The target is the MJ1316 RNA cyclic group end recognition domain-containing protein from Fervidicoccus fontis.

Target sequence: MNNIYSIVKKALLSKEKKKYVFYALDRKKSTLREIRGNEITDVNEFGFLILLDGSQIPIHRIRKITFKGEVILERKG

Starting binder sequence: SRLERVARQLREMARQAQEAAEDFPEEAREEGLTVEQVRSVDPETTPPEELLDVLEPFARAYVRAQPSEPARRWQDFVREARRFLEENQ

Predicted complex (target, then binder):
Amino acid sequence: MNNIYSIVKKALLSKEKKKYVFYALDRKKSTLREIRGNEITDVNEFGFLILLDGSQIPIHRIRKITFKGEVILERKG
Amino acid sequence: SRLERVARQLREMARQAQEAAEDFPEEAREEGLTVEQVRSVDPETTPPEELLDVLEPFARAYVRAQPSEPARRWQDFVREARRFLEENQ
Repeated sequence: MNNIYSIVKKALLSKEKKKYVFYALDRKKSTLREIRGNEITDVNEFGFLILLDGSQIPIHRIRKITFKGEVILERKG
Repeated sequence: SRLERVARQLREMARQAQEAAEDFPEEAREEGLTVEQVRSVDPETTPPEELLDVLEPFARAYVRAQPSEPARRWQDFVREARRFLEENQ
């Protein structure tokens, strides 16, 4: 089983952080929100992404992660 | 102080629970927790003990719905915070 927390931590430490895209389920729609790596300032130990605007997104909403356009993680709901 | 740090962390966790209030509906219902209970809490003004009354059932729902290291850490912190507050009566 892939560990989304570990992947996010690795992405945030990467020199190529901006080349990651995280696709998170939008609660109010059946679509995915795109969150680029450079929009993320941190992931806390309790499982929430912290974005540049201060908003927080639980990592369990993440359904797909790409790096340089290639899917590195994908999971169903 | 340690009390201030714990209270500050509980307020942040309350905001996090409010963000995720609808994410585990079945697990929350099984713990007796409603979305309205989570959303009606004001993290900035609610005493830490009252925050824990919401956060403890949320933690159990979170761990059951999303068994993961972050969810377990969330639950561990909440349990430790309750113990700390009880010891400092």

The structures and the changes in binding described here were all computed by a model; none was measured.

## Q9→K, Q16→H, E22→N, F24→Y

The first mutant altered the starting design, which served as the baseline, at four binder positions. In helix 1, Q9 (replaced by K) packed on the target's F46, Q16 (by H) lay against F48 and hydrogen-bonded to Q56, and E22 (by N) only grazed R27. In the loop that follows, F24 (by Y) rested on H60. The binder's predicted grip on the target was greatly loosened, and the baseline stayed in place. The model gave no dependable position for the new side chains, so the cause cannot be assigned. One possibility is that histidine replaced the Q16 amide less well than its polarity suggests.

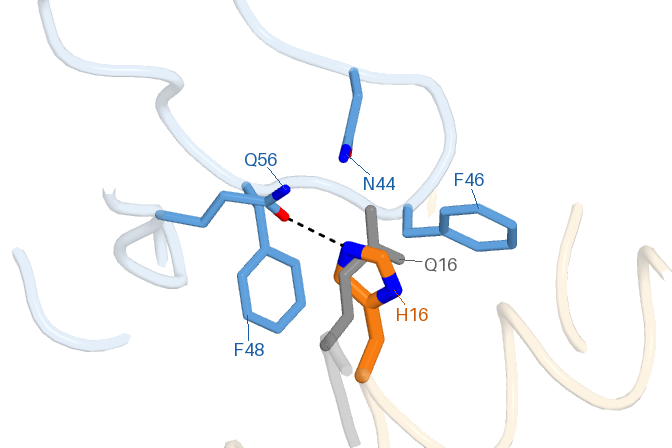
Q16→H in close-up, with the old side chain gray, the new one orange and target residues N44, F46, F48 and Q56 blue. Each close-up shows one of several predicted models, with close polar atoms joined by dashes; the discussion ignores those that don't recur across predictions.

## E19→Q, Y62→M, Q66→E, F77→Y

These replacements were spread along the binder. E19, in helix 1, formed a salt bridge with the target's R61 and a second link to it through its own backbone. Y62, in helix 4, hydrogen-bonded to the backbone of F46; Q66, in a loop, packed on H60; and F77, in helix 5, packed on F46. Relative to the baseline, the set was predicted to disfavor complex formation strongly, and it was not carried forward. No trustworthy pose came with it. Glutamine is neutral, so losing the charge pairing with R61 may have contributed, but the four effects cannot be separated.

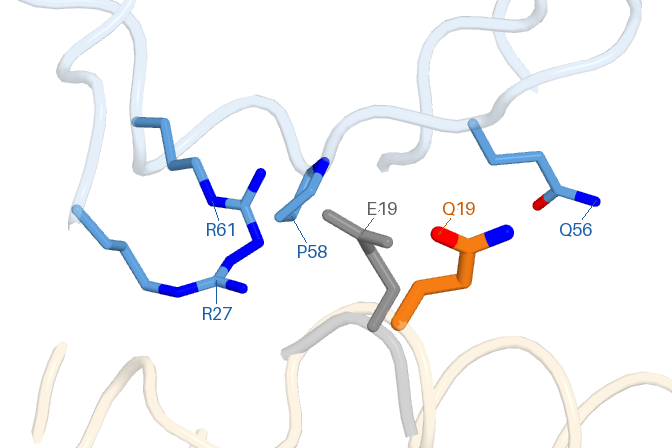
E19→Q in close-up, with target residues R27, Q56, P58 and R61.

## R73→I

This mutant carried a single replacement in helix 5. The side chain of R73 hydrogen-bonded to the backbone of the target's E45 and packed on both E45 and F46. All told, the R73→I variant was predicted to bind the target more weakly, and the baseline was kept. The new contacts were not resolved with confidence. Isoleucine can pack against a ring such as F46, but its side chain cannot hydrogen-bond, which probably explains at least part of the loss.

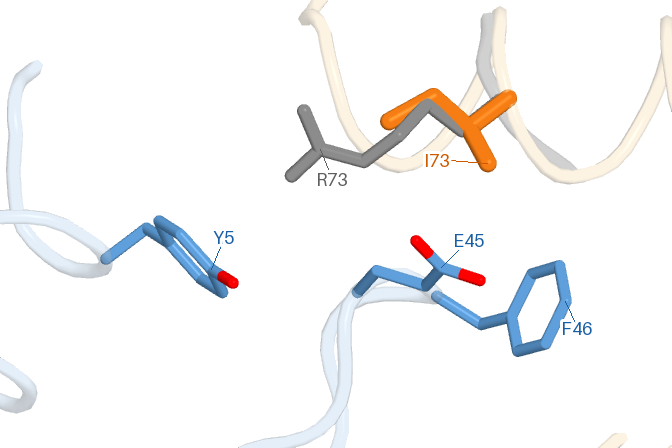
R73→I in close-up, with target residues Y5, E45 and F46.

## S40→E, R73→K

The same arginine was next replaced by lysine, which keeps the positive charge. With it came S40→E in helix 3, at a position with no steady contact with the target. The binder's modelled hold on the target was much weakened, and the baseline did not change. Again the pose was too uncertain to read. Lysine's charge evidently did not rescue the pair, but whether K73 or the new negative charge at position 40 did the harm remains open.

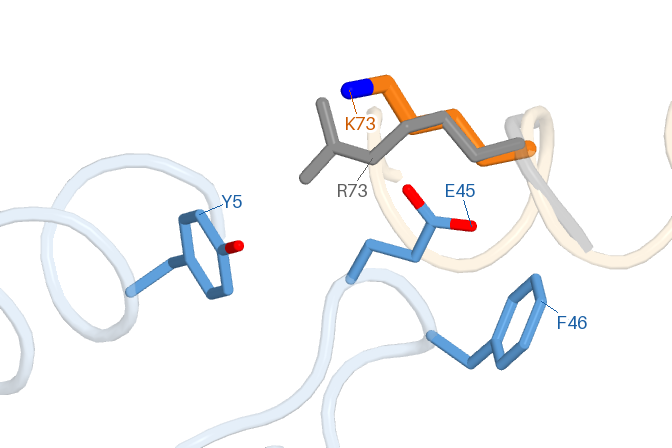
R73→K in close-up, with target residues Y5, E45 and F46.

## D23→E

D23, near the end of helix 1, hydrogen-bonded to the target's H60, packed on it, and formed a salt bridge with R61. The replacement kept the acid and lengthened the side chain by one carbon. Relative to the baseline, D23→E was predicted to disfavor complex formation by a wide margin, and it was set aside. No reliable contacts could be assigned to E23. Since the charge was unchanged, the likeliest reason is size: the shorter acid seems to suit the space beside H60 and R61.

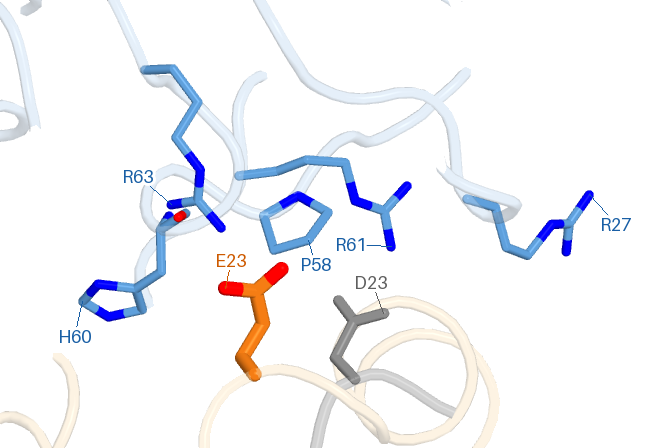
D23→E in close-up, with target residues R27, P58, H60, R61 and R63.

## M13→E, Q16→N, E22→F, P70→L

Three of these replacements were in helix 1: M13, which packed on the target's F46; Q16, which touched F48 and hydrogen-bonded to Q56; and E22, which lightly touched R27. The fourth, in helix 5, was P70, which packed on Y5, F46 and G47. All told, the variant was predicted to bind far more weakly, and the baseline stood. The model did not settle on a pose. Placing a charged glutamate where methionine had met an aromatic ring is a plausible cost, though not one this mutant isolates.

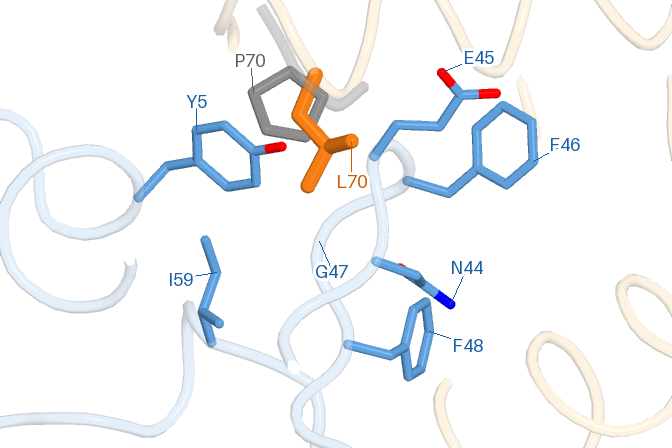
P70→L laid onto the earlier design's pose, with target residues Y5, N44, E45, F46, G47, F48 and I59.

## Q66→Y, P70→N

Here the loop residue Q66, which packed on the target's H60, became tyrosine, and P70, which packed on Y5, F46 and G47, became asparagine. The binder's predicted grip on the target was tightened, and this mutant became the new baseline. Y66 still packed on H60. N70 kept its neighbors, added contact with E45, and hydrogen-bonded through its side chain to E45's backbone, a bond that R73 gave up. Elsewhere, E19 and D23 now packed on R61, while Q9 and F24 lost their packing. An aromatic partner for H60 and a polar one for E45 both make chemical sense, but their shares are unknown.

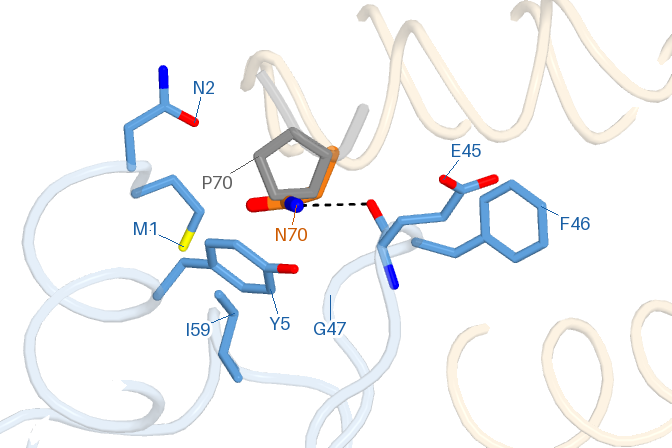
P70→N in close-up, with target residues M1, N2, Y5, E45, F46, G47 and I59.

## A14→L, Q18→R, Y62→F, F77→Y

A14 and Q18, in helix 1, had no steady contact with the target. In the new baseline, Y62 packed on the target's H60, and F77 still packed on F46. Relative to that baseline, the four replacements together were predicted to favor complex formation, and they were carried forward. L14 and R18 still made no steady contact. F62 now packed on F48, Y77 stayed on F46, and E22 gained a salt bridge with R61, while D23 lost its packing there. The nonpolar ring of F62 suits F48, but the gain belongs to the set as a whole.

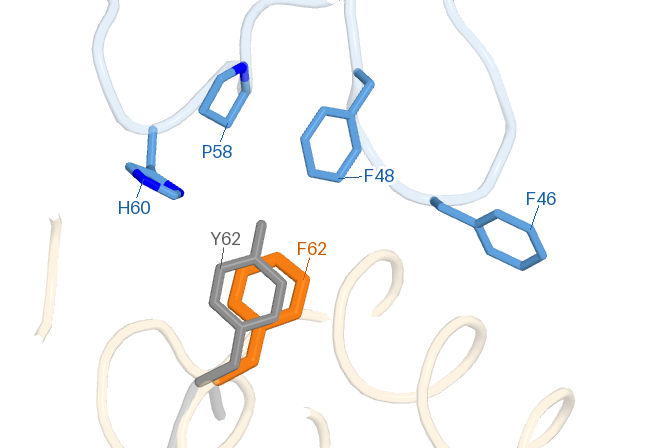
Y62→F in close-up, with target residues F46, F48, P58 and H60.

## W74→F

W74, in helix 5, packed on the target's F46. The replacement exchanged one aromatic side chain for a smaller one. All told, the W74→F variant was predicted to bind the target much more strongly, and it became the baseline. F74 packed on the same F46, and no other contact was recorded as gained or lost. The contact list therefore does not explain the size of the effect; a better fit for the smaller ring is a reasonable guess.

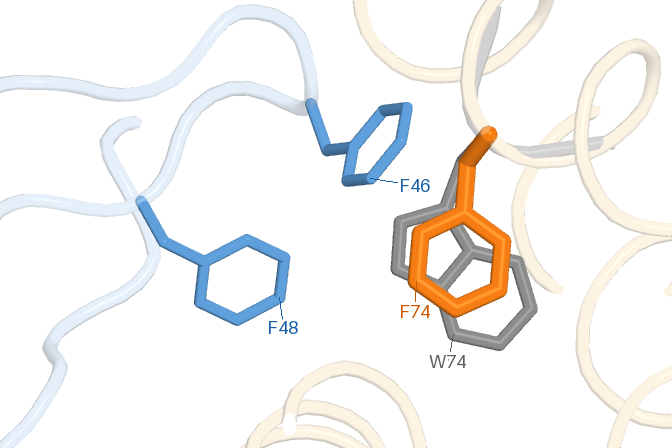
W74→F in close-up, with target residues F46 and F48.

## E19→L, P67→G

E19 now packed on the target's R61 as well as forming the salt bridge and the backbone hydrogen bond. P67, in the loop, had no steady contact. With both replaced, the binder's predicted grip was about the same, and the baseline was retained. L19 lost the salt bridge but kept the backbone bond to R61 and packed on Q56. G67 touched nothing steadily, and Y66 gained a hydrogen bond to H60. These gains may have offset the lost charge pairing.

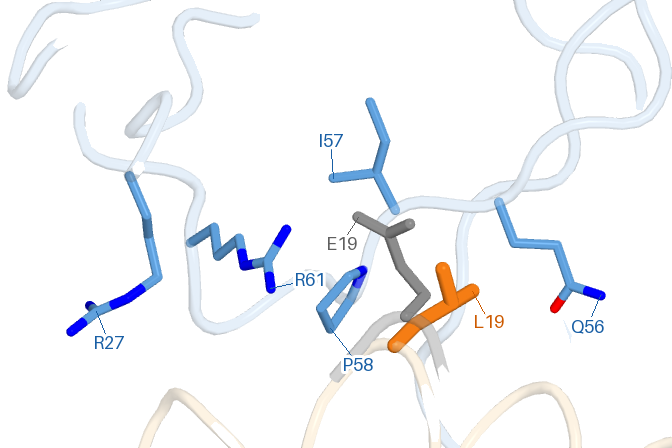
E19→L in close-up, with target residues R27, Q56, I57, P58 and R61.

## E19→Y, D23→Y

This mutant replaced both acids that formed salt bridges with the target's R61; D23 also packed on H60 and hydrogen-bonded to it. Relative to the baseline, the pair was predicted to disfavor complex formation strongly, and it was dropped. The tyrosines had no dependable pose. Two bulky, neutral side chains in place of two acids facing an arginine offer a likely reason, though the pair does not show which mattered more.

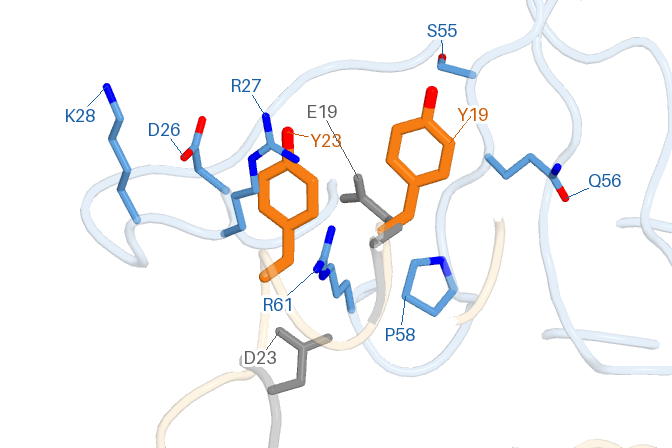
E19→Y and D23→Y laid onto the earlier design's pose, with target residues D26, R27, K28, S55, Q56, P58 and R61.

## Q16→L, Y66→L

Q16 packed on the target's F48 and Q56 and hydrogen-bonded to Q56; Y66 packed on H60. Both became leucine. All told, the variant was predicted to bind the target far more weakly, and the baseline held. This time the contacts were legible. L16 touched F46, F48 and Q56, and L66 still packed on H60. What disappeared was the hydrogen bond to Q56 and the aromatic ring beside H60, so greasy contact alone was probably a poor substitute.

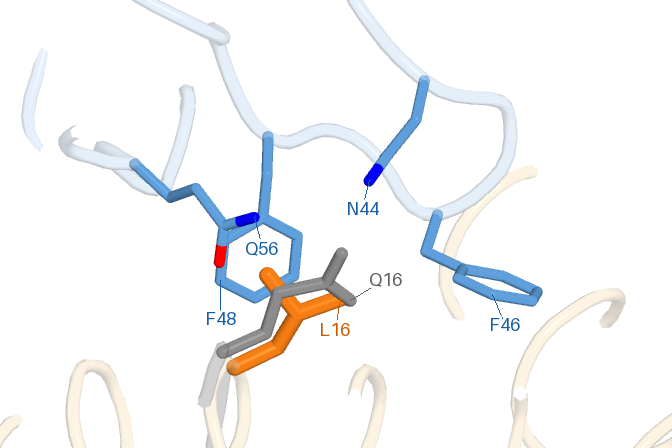
Q16→L in close-up, with target residues N44, F46, F48 and Q56.

## N70→F

N70 packed on the target's Y5, E45, F46 and G47, and its side chain hydrogen-bonded to the backbone of E45. The binder's predicted grip was loosened by this single replacement, and N70 was kept. F70 reached more residues, namely M1, N2, Y5, F46, G47 and I59, and R73 took over the bond to E45's backbone. Wider contact did not bring stronger predicted binding; the loss of asparagine's own polar contact may be why.

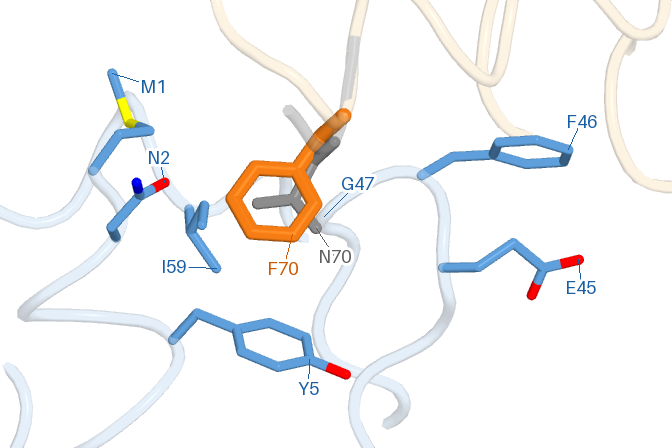
N70→F in close-up, with target residues M1, N2, Y5, E45, F46, G47 and I59.

## E12→K, Q16→M, E19→D, S68→F

E12 and Q16 both hydrogen-bonded to the target's Q56, and Q16 also packed on F48. E19 held R61, and S68, in the loop, packed on M1. Relative to the baseline, this set was predicted to disfavor complex formation greatly, and it was not adopted. K12 lost its contact, M16 packed on F46 and F48 without the hydrogen bond, and F68 stayed on M1. D19 bonded to Q56 and kept its backbone link to R61, but not the salt bridge. Lost polar contacts are the likely common thread.

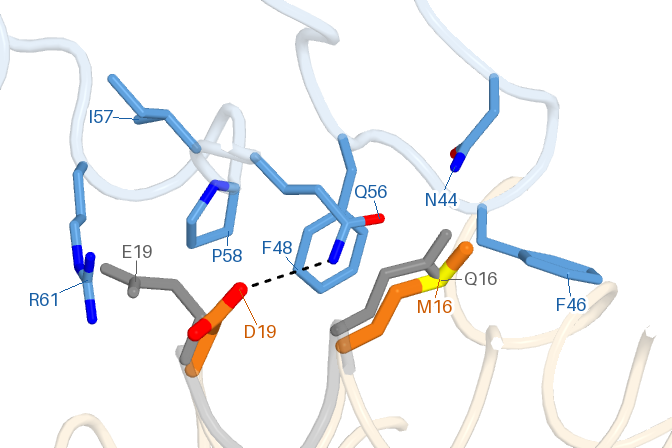
Q16→M and E19→D in close-up, with target residues N44, F46, F48, Q56, I57, P58 and R61.

## Q9→I, D23→Y, S68→W, N70→M

Q9 now only brushed the target's F46. D23 engaged H60 and R61, S68 packed on M1, and N70 held the E45 segment. All told, the variant with all four replaced was predicted to bind much more weakly, and the baseline remained. No pose was reliable. The mutant gave up both the acid facing R61 and the amide at E45, either of which could have been costly.

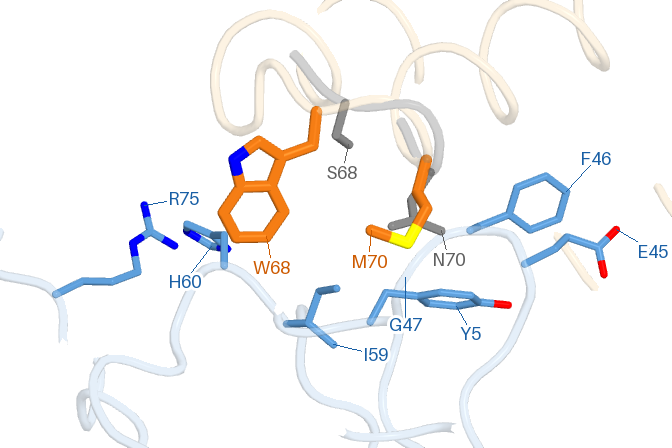
N70→M and S68→W in close-up, with target residues Y5, E45, F46, G47, I59, H60 and R75.

## E12→Q, R15→A

Both positions lie in helix 1 near the target's Q56: E12 hydrogen-bonded to it, and R15 made only slight contact. The binder's predicted grip was essentially unchanged, and the baseline was kept. Q12 and A15 each touched Q56 only lightly. The E12 bond therefore seems to have added little, unless the change at R15 compensated.

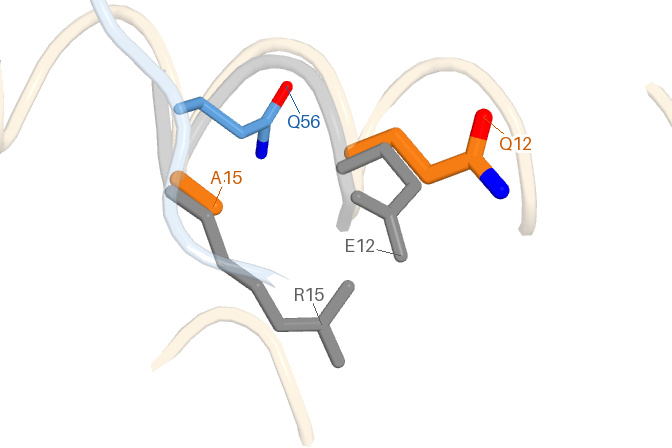
E12→Q and R15→A in close-up, with target residue Q56.

## Q16→R, E19→D, S68→N, Y77→L

Q16 again met the target's F48 and Q56, E19 held R61, S68 packed on M1, and Y77 packed on F46. Relative to the baseline, the four replacements were predicted to disfavor complex formation by a large margin, and none was kept. The new side chains had no confident placement. A charged arginine beside F48 and the loss of the aromatic ring at F46 are both plausible costs, but neither was tested alone.

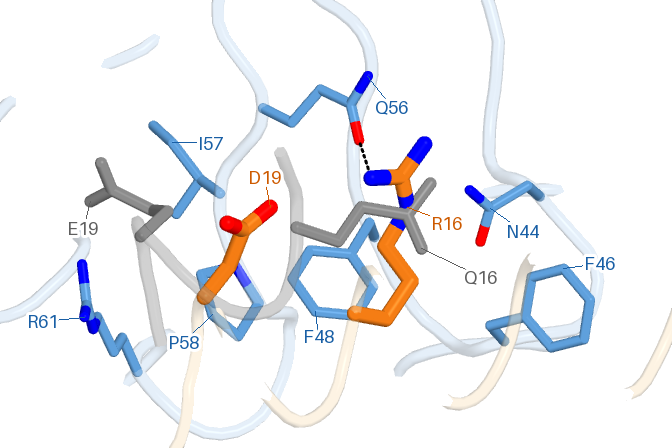
Q16→R and E19→D in close-up, with target residues N44, F46, F48, Q56, I57, P58 and R61.

The best design overall was the W74→F mutant, which also carried the replacements at positions 14, 18, 62, 66, 70 and 77. It was predicted to bind far more strongly than the starting design.

Final binder sequence: SRLERVARQLREMLRQAREAAEDFPEEAREEGLTVEQVRSVDPETTPPEELLDVLEPFARAFVRAYPSENARRFQDYVREARRFLEENQ

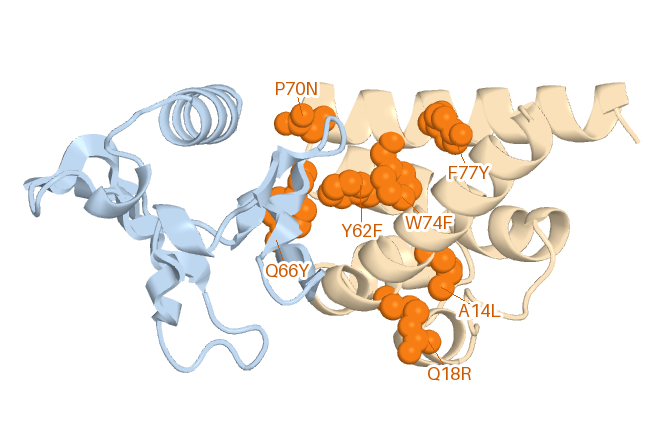
The whole final complex, with the target pale blue, the binder pale orange and the side chains that differ from the start shown as orange spheres.

## What this target wants from a binder

The predictions favor a binder that surrounds the target's F46 and F48 with mostly nonpolar and aromatic side chains and meets the polar rim with matched partners. At F46, M13, F74 and Y77 do the packing; phenylalanine at 74 has the clearest support, having been tested alone. F62 serves F48.

D23 should stay aspartate: even glutamate was predicted to be far worse. Q16 is best left as glutamine, since every mutant that replaced it fared badly, though always in company. N70 is favored over phenylalanine, and R73 over isoleucine; both positions call for side chains that can hydrogen-bond to the backbone of E45. Tyrosine at 66 suits H60, although it was tested only alongside other changes.

E19 and E12 look more forgiving, as each was replaced in a pair with little predicted effect. What to avoid is trading polar contacts for greasy bulk, or assuming that more contact means stronger binding.